A minibinder against a TPR protein from Anisakis simplex

The surface our binder covers is mostly helical, edged by loops. It offers aromatic side chains and a methionine to pack against, with charged and polar groups around them. It belongs to a TPR_REGION domain-containing protein from Anisakis simplex, and our sequence may be just one domain of it.

Here is the target: MSEPYRDPWLDYKAILDSMKKKFLKKPNYSQALADFNKLALRFKDEDCDQYAAMCYYQMAKIYEETDDWLMQYRHLLKAARLFKQDEEKSHNKTLGNLNHMQDCYNHAVQLIYDHGSQWEAGLHTTELANALRTFDRPDLALQYHVRGRSQL

And here is the starting minibinder, 84 residues long: SFFEIKFIINFLVRRSDDSDRQIRLLEINEIISEYIENIDDGDEELREELQEALEEVREILEEMAGDGLSGALEVFDDLVEEIN

Co-folded model of the target and the binder:
């Protein structure tokens, strides 16, 4: 008899709950960021890349709330790459991470484009296009190849 | 957000060993995508279809809830409340 697997959502939920507002108190964003980062590293070590990606996505939302666009951008890109890596490892190519990967890449590209570097935006857009080709979606990839060239 | 809801649905697709359940979960993802695409249209029928689909996901989570998925159900319930 196998041991029950600990629900990965319990630890994730606990951090989300810690950010729920107590009356008139701001959430401790610093602690939540540290907790999500620690949880993401644990998930990566356990080869649970999609859960690590969600942790980095939540950190990006926190950085958005604190107006730290650079850290928001960095964590969206980390999330995007982890969704990509998890889909690459999937036995059944359901492409379930594809939308999440695209959303994270697109948001990261928008941030870096708006704050300083069309060239870097172009590189990430091209990275997205290449990933979509690898997942046998050249129909989606084409628009991003064109966009990436115009940004470079 | 719908990003998080779709993530939970995709997680359930991967954990399900029942092909009928997998097919239905993928259909629900398409319903969510159609709702998002037409969100500005104010389509009451699409909203009703969305709510029925979300309730179906909740029922699936409850059926699959052993010690392994109670946190996912709690997160899902919070997410649905945010949408409503």
């Amino acid at each position: 008899m196998s041991e029950p697997y600990r629900d990965p959502w319990l630890d994730y939920k606990a951090i989300l709950d810690s950010m729920k507002k107590k009356f008139l108190k701001k959430p401790n964003y610093s602690q939540a960021l540290a907790d999500f980062n620690k949880l993401a590293l644990r998930f990566k070590d356990e080869d649970c890349d999609q859960y690590a990606a969600m942790c980095y996505y939540q950190m990006a939302k926190i950085y958005e709330e604190t107006d730290d666009w650079l850290m928001q951008y960095r964590h969206l890109l980390k999330a995007a790459r982890l969704f990509k890596q998890d889909e690459e490892k999937s036995h059944n190519k359901t492409l379930g991470n594809l939308n999440h990967m695209q959303d994270c890449y697109n948001h990261a590209v928008q941030l870096i484009y708006d704050h300083g570097s069309q060239w870097e935006a172009g590189l990430h857009t091209t990275e997205l296009a290449n990933a979509l080709r690898t997942f046998d979606r050249p129909d989606l990839a084409l628009q991003y190849h064109v966009r990436g060239r115009s940004q470079l | 957000s719908f990003f998080e809801i779709k993530f939970i649905i995709n997680f359930l697709v991967r954990r399900s060993d029942d092909s009928d359940r997998q097919i239905r979960l993928l259909e629900i993802n398409e319903i969510i995508s159609e709702y998002i695409e037409n969100i500005d249209d104010g389509d009451e029928e699409l909203r009703e279809e969305l709510q029925e689909a979300l309730e179906e996901v909740r029922e699936i989570l409850e059926e699959m809830a052993g010690d392994g998925l109670s946190g996912a159900l709690e997160v899902f319930d919070d997410l649905v409340e945010e949408i409503n």

The binder meets this surface with its first and fourth helices. All mutations are in the binder, and each mutant is built on and compared with the baseline, the best design so far. Every structure and every change in binding comes from computer prediction, with nothing measured at the bench.

1. My guess from the modelling is that F3R with E4W greatly weakens binding. In the baseline, the binder's Phe3 lies against the target's Met54, Tyr57, Phe83, His100, Asp103 and Cys104, while Glu4 hydrogen-bonds to the target's Gln58 and forms a salt bridge with Lys61. The mutant cannot be placed reliably. Putting a charge in a largely greasy site and removing a salt bridge could each do harm.

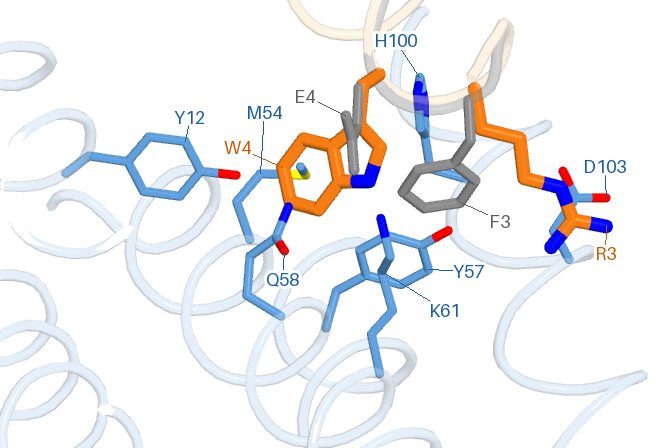
F3R and E4W on the earlier design's pose near target Met54, Tyr57, Gln58 and Lys61, with old side chains gray, new ones orange and target residues blue. These views use one predicted model apiece and draw its polar contacts as dashes; the text counts only contacts that most of the models share.

2. Next come F7Y and A72Y, and this binder is predicted to bind more weakly than the baseline. Phe7, on helix 1, sits among the target's Trp9, Gln50, Tyr51, Met54, Phe83 and His100, and Ala72, on helix 4, touches Trp9. The mutant docks differently, with both tyrosines hydrogen-bonding to the target's Asp68. Perhaps the original site cannot accommodate the added hydroxyl or bulk.

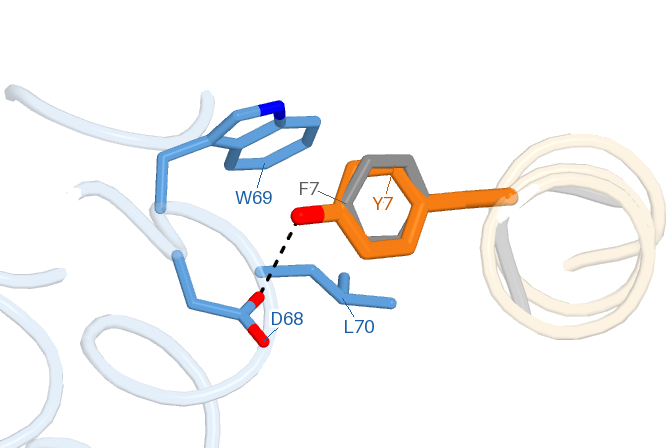
F7Y beside target Asp68, Trp69 and Leu70, with the old binder laid onto the new pose.

3. With R14W and L69F, affinity is estimated to be lower than the baseline's. Arg14, on helix 1, forms salt bridges with the target's Asp86 and Glu87; tryptophan gives these up and leans on Tyr51. Binder position 69 only grazes the target's Asp7 before and after, so the change at 14 is the likelier cause.

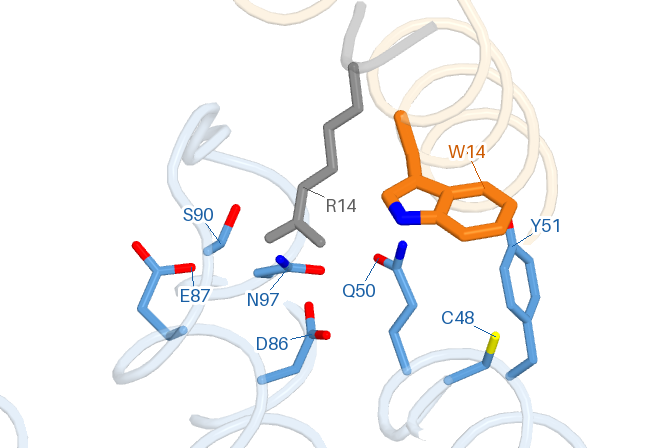
R14W among target Gln50, Tyr51, Asp86 and Glu87.

4. The binder bearing F7Y and E74A falls far below the baseline in the prediction. No dependable pose emerges. Alanine removes most of the helix 4 side chain that rests on the target's Lys13. Tyrosine at 7 has now fared poorly with different partners, which suggests that its hydroxyl is unwelcome among the target's rings.

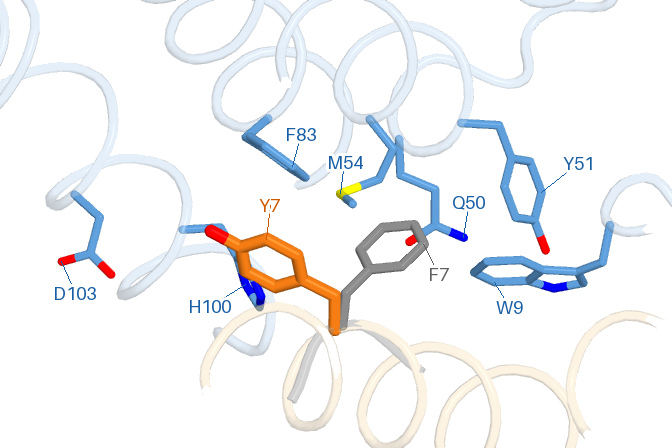
F7Y on the earlier design's pose, near target Trp9, Tyr51, Met54 and His100.

5. For E4A with D67S, predicted binding worsens. Ala4 just brushes the target's Met54 and cannot replace the glutamate's bonds to Gln58 and Lys61. Binder position 67 has no lasting contact with the target in either form, so I suspect the loss of those polar bonds.

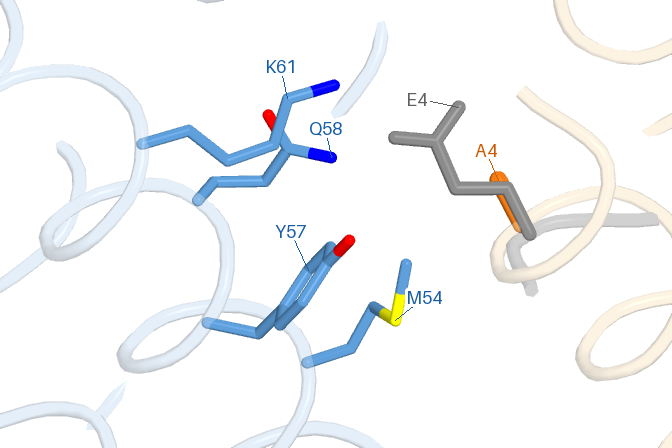
E4A beside target Met54, Tyr57, Gln58 and Lys61.

6. I expect K6L with R14I to weaken binding. The binder's Lys6 only skims the target's Asn99 and His100, but Arg14 pairs with Asp86 and Glu87, which isoleucine cannot do. The mutant's placement is uncertain, though a hydrocarbon side chain seems a poor match for that polar edge.

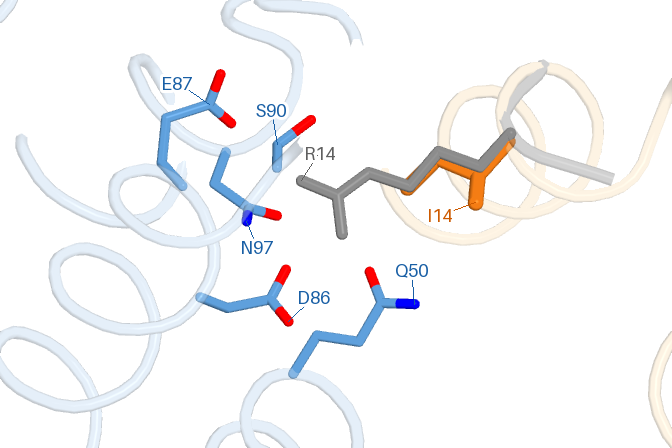
R14I on the earlier design's pose, near target Gln50, Asp86 and Glu87.

7. Now take A72L and E74D: this binder is computed to bind much more strongly than the baseline. Position 72 still contacts the target's Trp9, and position 74 its Lys13. The binder's Ile8 and Val75 leave Trp9, and Val75 picks up the target's Leu16. Leucine may cover the tryptophan ring better, but the shorter acid could contribute too. Both mutations enter the baseline.

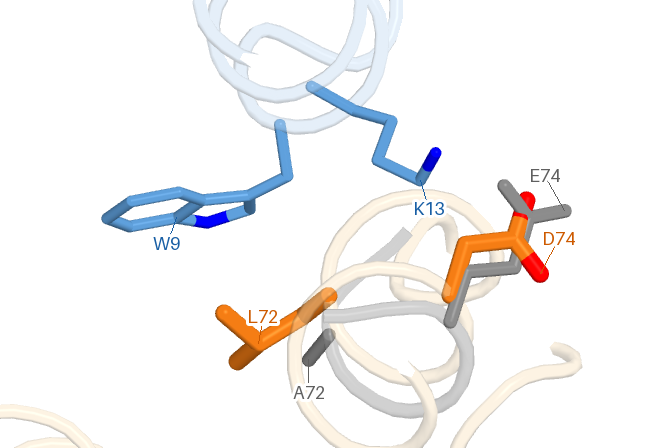
A72L and E74D with target Trp9 and Lys13.

8. The estimated affinity of the N10R, G71R mutant is far below the baseline's. The binder's Asn10 lies against the target's loop at Gly96, and Gly71 makes a backbone hydrogen bond to Asp7. With arginines there, no convincing complex forms in the model. These close approaches may lack room for long, charged side chains.

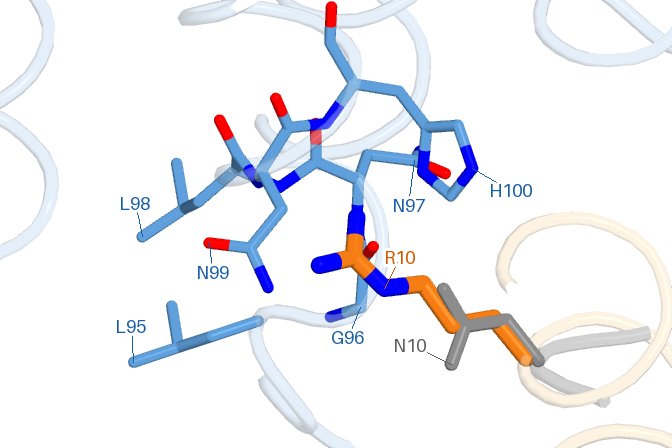
N10R on the earlier design's pose, beside the target stretch from Leu95 to His100.

9. The binder carrying F11W and V75E is predicted to underperform the baseline badly. Phe11 touches both Trp9 and Tyr51 of the target; tryptophan keeps Tyr51, adding a hydrogen bond, but loses Trp9. Glu75 forms a salt bridge with the target's Lys13 but drops valine's contact with Tyr12, and the binder's Asp74 comes off Lys13. The new polar bonds apparently do not repay the lost packing.

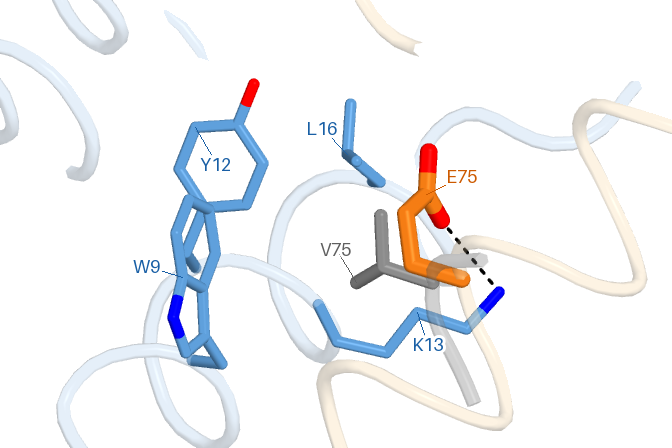
V75E near target Trp9, Tyr12, Lys13 and Leu16.

10. With F3V and S70Y, modelled binding worsens sharply. Of all the target residues around Phe3, valine reaches only Tyr57. The binder's Phe7 also loses its backbone hydrogen bond to the target's His100, although Asn10 gains a bond there. Tyr70 keeps serine's backbone bond to Asp7, so the underfilled site at 3 is the more plausible culprit.

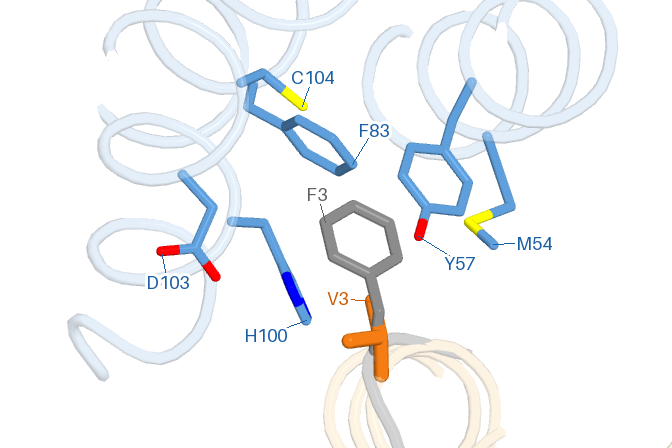
F3V among target Met54, Tyr57, Phe83 and His100.

11. My prediction is that R14K with L72A weakens binding. Lys14 keeps the salt bridge to the target's Asp86 and hydrogen-bonds to Gln50, but loses Glu87. Ala72 still touches the target's Trp9, and the binder's Ile8 and Val75 return to that ring. This fits a benefit from leucine at 72, though the lysine clouds the comparison.

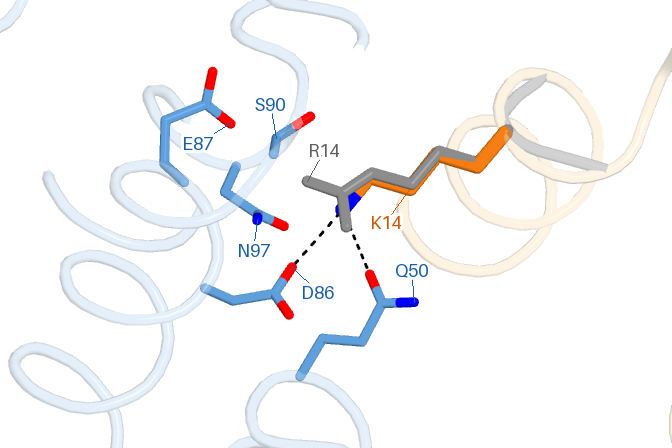
R14K near target Gln50, Asp86 and Glu87.

12. Here are F3K and G71M, and this binder is expected to bind far more weakly than the baseline. Its pose is unresolved. Lysine brings a charge in place of the ring that fits between the target's Met54, Tyr57 and Phe83, and methionine may crowd the spot where the binder's backbone meets Asp7.

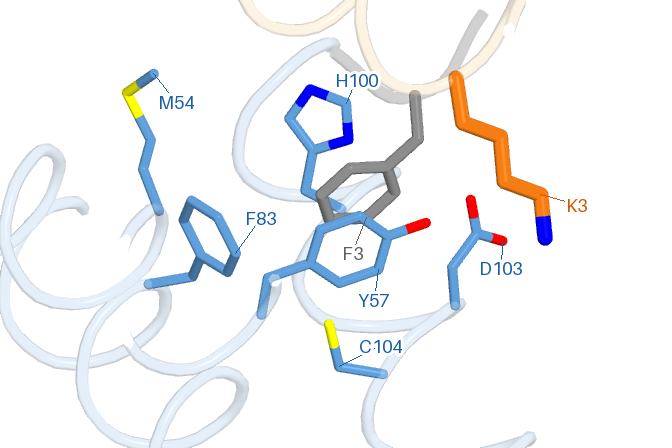
F3K with target Met54, Tyr57, Phe83 and His100.

13. For F3E with L72F, estimated affinity is much lower than the baseline's. Again there is no trustworthy pose. Glutamate would put an acid in Phe3's largely nonpolar site, near the target's Asp103. That alone could account for the result, so we learn little about phenylalanine against the target's Trp9.

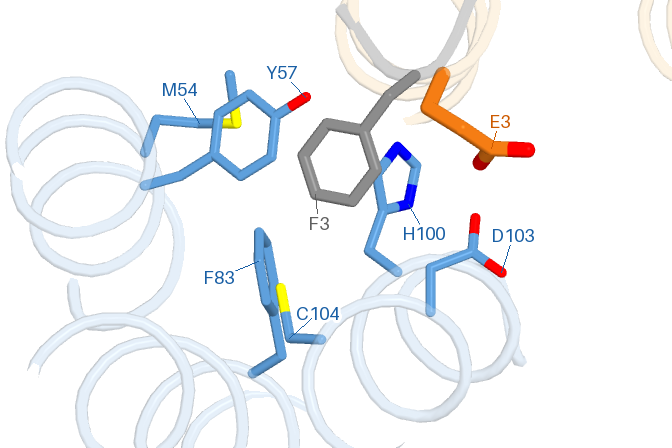
F3E on the earlier design's pose, near target Tyr57, Phe83, His100 and Asp103.

14. The binder with E4Q and L72V trails the baseline by a wide margin in the calculation. Glutamine could still hydrogen-bond to the target's Gln58 but has no charge to pair with Lys61, and valine has less reach toward Trp9 than leucine. The mutant finds no settled position, so I cannot say which of these modest changes matters more.

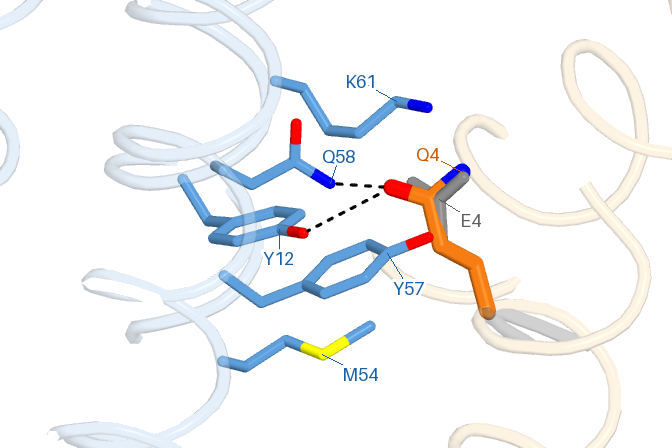
E4Q beside target Tyr57, Gln58 and Lys61.

15. On making V13A and L69I, we see predicted binding improve. Ile69 packs against the target's Trp9, which leucine hardly reached. Binder position 13 stays marginal, grazing the target's Leu95 instead of Thr94. Around that loop, the binder's Leu26 gains Leu95 and Arg14 bonds to Asn97, while Asn10 leaves Gly96. Closer packing at either place could explain the gain, and we carry both mutations forward.

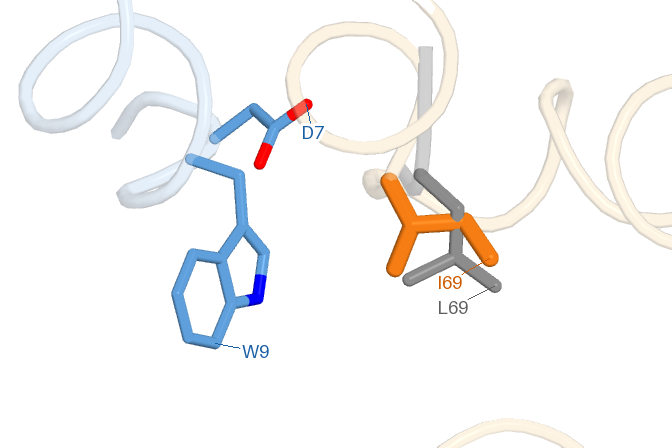
L69I next to target Asp7 and Trp9.

16. I expect R14Q with G71A to strengthen binding. Gln14 trades arginine's contacts with the target's Asp86, Leu95 and Asn97 for a hydrogen bond to Gln50, so a salt bridge here is evidently dispensable. Ala71 nestles against the target's Trp9, Leu10 and Lys13, and alanine generally suits a helix better than glycine. The backbone bond to Asp7 passes from binder positions 70 and 71 to Gly68, and Asp74 gains a salt bridge with Lys13. The credit cannot be divided, and both mutations join the baseline.

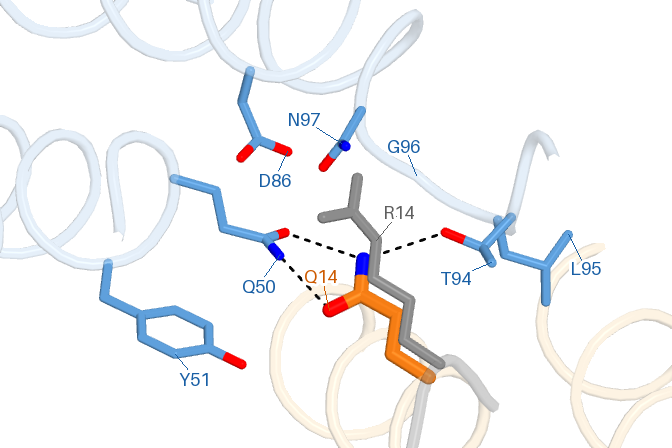
R14Q among target Gln50, Asp86, Leu95 and Asn97.

17. We turn to F3Y and D74P; this binder is modelled to bind much more weakly than the baseline. It has no reliable placement. Tyrosine adds a hydroxyl to Phe3's snug site, while proline removes the salt bridge to the target's Lys13 and probably distorts helix 4. Either could be responsible.

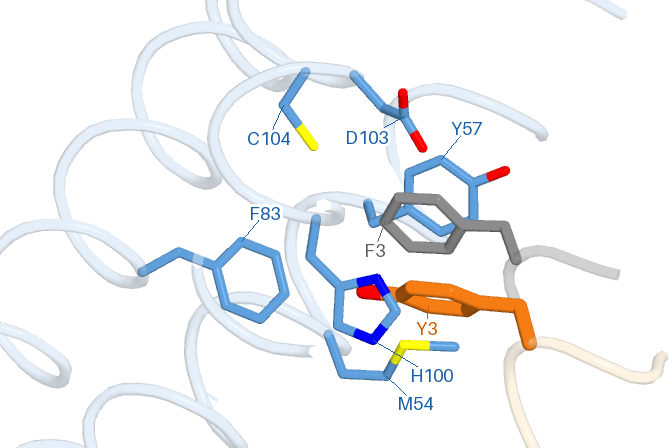
F3Y with target Met54, Tyr57, Phe83 and His100.

18. The F3E, Q14K mutant has an estimated affinity far below the baseline's. Glu3 makes only glancing contact with the target's Tyr57 and His100. The binder's Glu4 loses Tyr57, and Phe7 loses Trp9 and its backbone bond to His100. Lys14 swaps the Gln50 hydrogen bond for a salt bridge with Asp86, and the binder's Asp78 pairs with Lys13, but these gains seem unable to replace the aromatic packing.

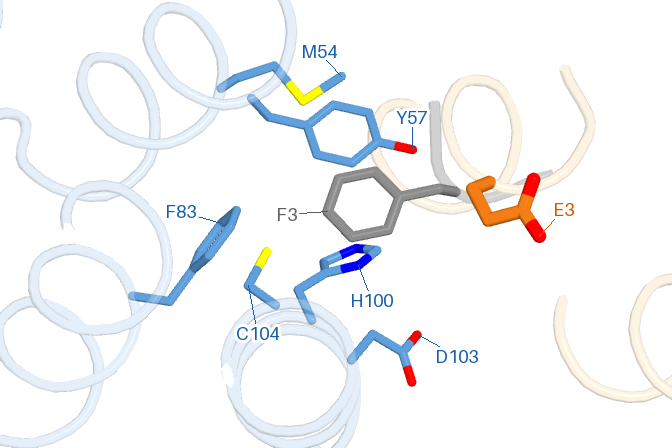
F3E near target Tyr57, Phe83, His100 and Asp103.

The best design overall is mutant 16, which carries V13A, R14Q, L69I, G71A, A72L and E74D. It is predicted to bind far better than the starting design, and its interface is modelled with confidence.

Here is its sequence: SFFEIKFIINFLAQRSDDSDRQIRLLEINEIISEYIENIDDGDEELREELQEALEEVREILEEMAGDGISALLDVFDDLVEEIN

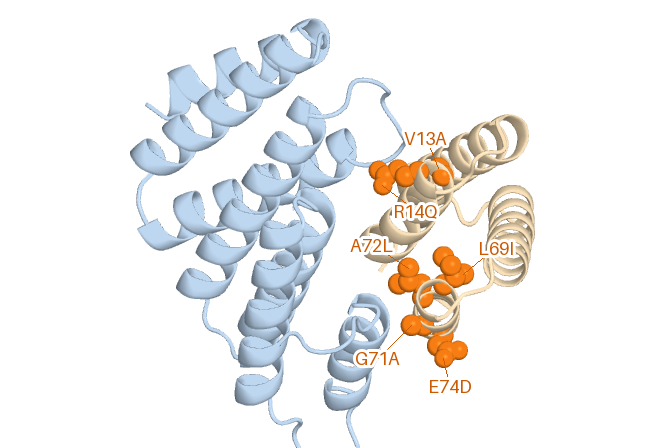
The final complex, with the target pale blue, the binder pale orange and side chains that differ from the start as orange spheres.

So what does this target want? Since the mutations come in pairs, the lessons about single positions are inferences. On helix 1, the predictions favor phenylalanine at 3, 7 and 11, covering the target surface from Tyr57 and Phe83 across Met54 and His100 to Tyr51 and Trp9. They favor glutamate at 4, facing the target's Gln58 and Lys61. At the polar edge, the best design uses Asn10 to bond with the target's Leu95 backbone and Asn97, and a neutral Gln14 to reach Gln50.

On helix 4, the predictions favor compact nonpolar side chains: alanine at 71 and leucine at 72 against the target's Trp9, and valine at 75 against Lys13 and Leu16. Aspartate at 74 supplies a partner for Lys13. Isoleucine at 69 and alanine at 13 accompany a predicted gain, though neither is a main contact in the final complex.

They argue against charged or small side chains at 3, tyrosine at 7, removing the acid at 4, greasy residues at 14 and long side chains at 71. Above all, they discourage giving up nonpolar packing for an extra salt bridge.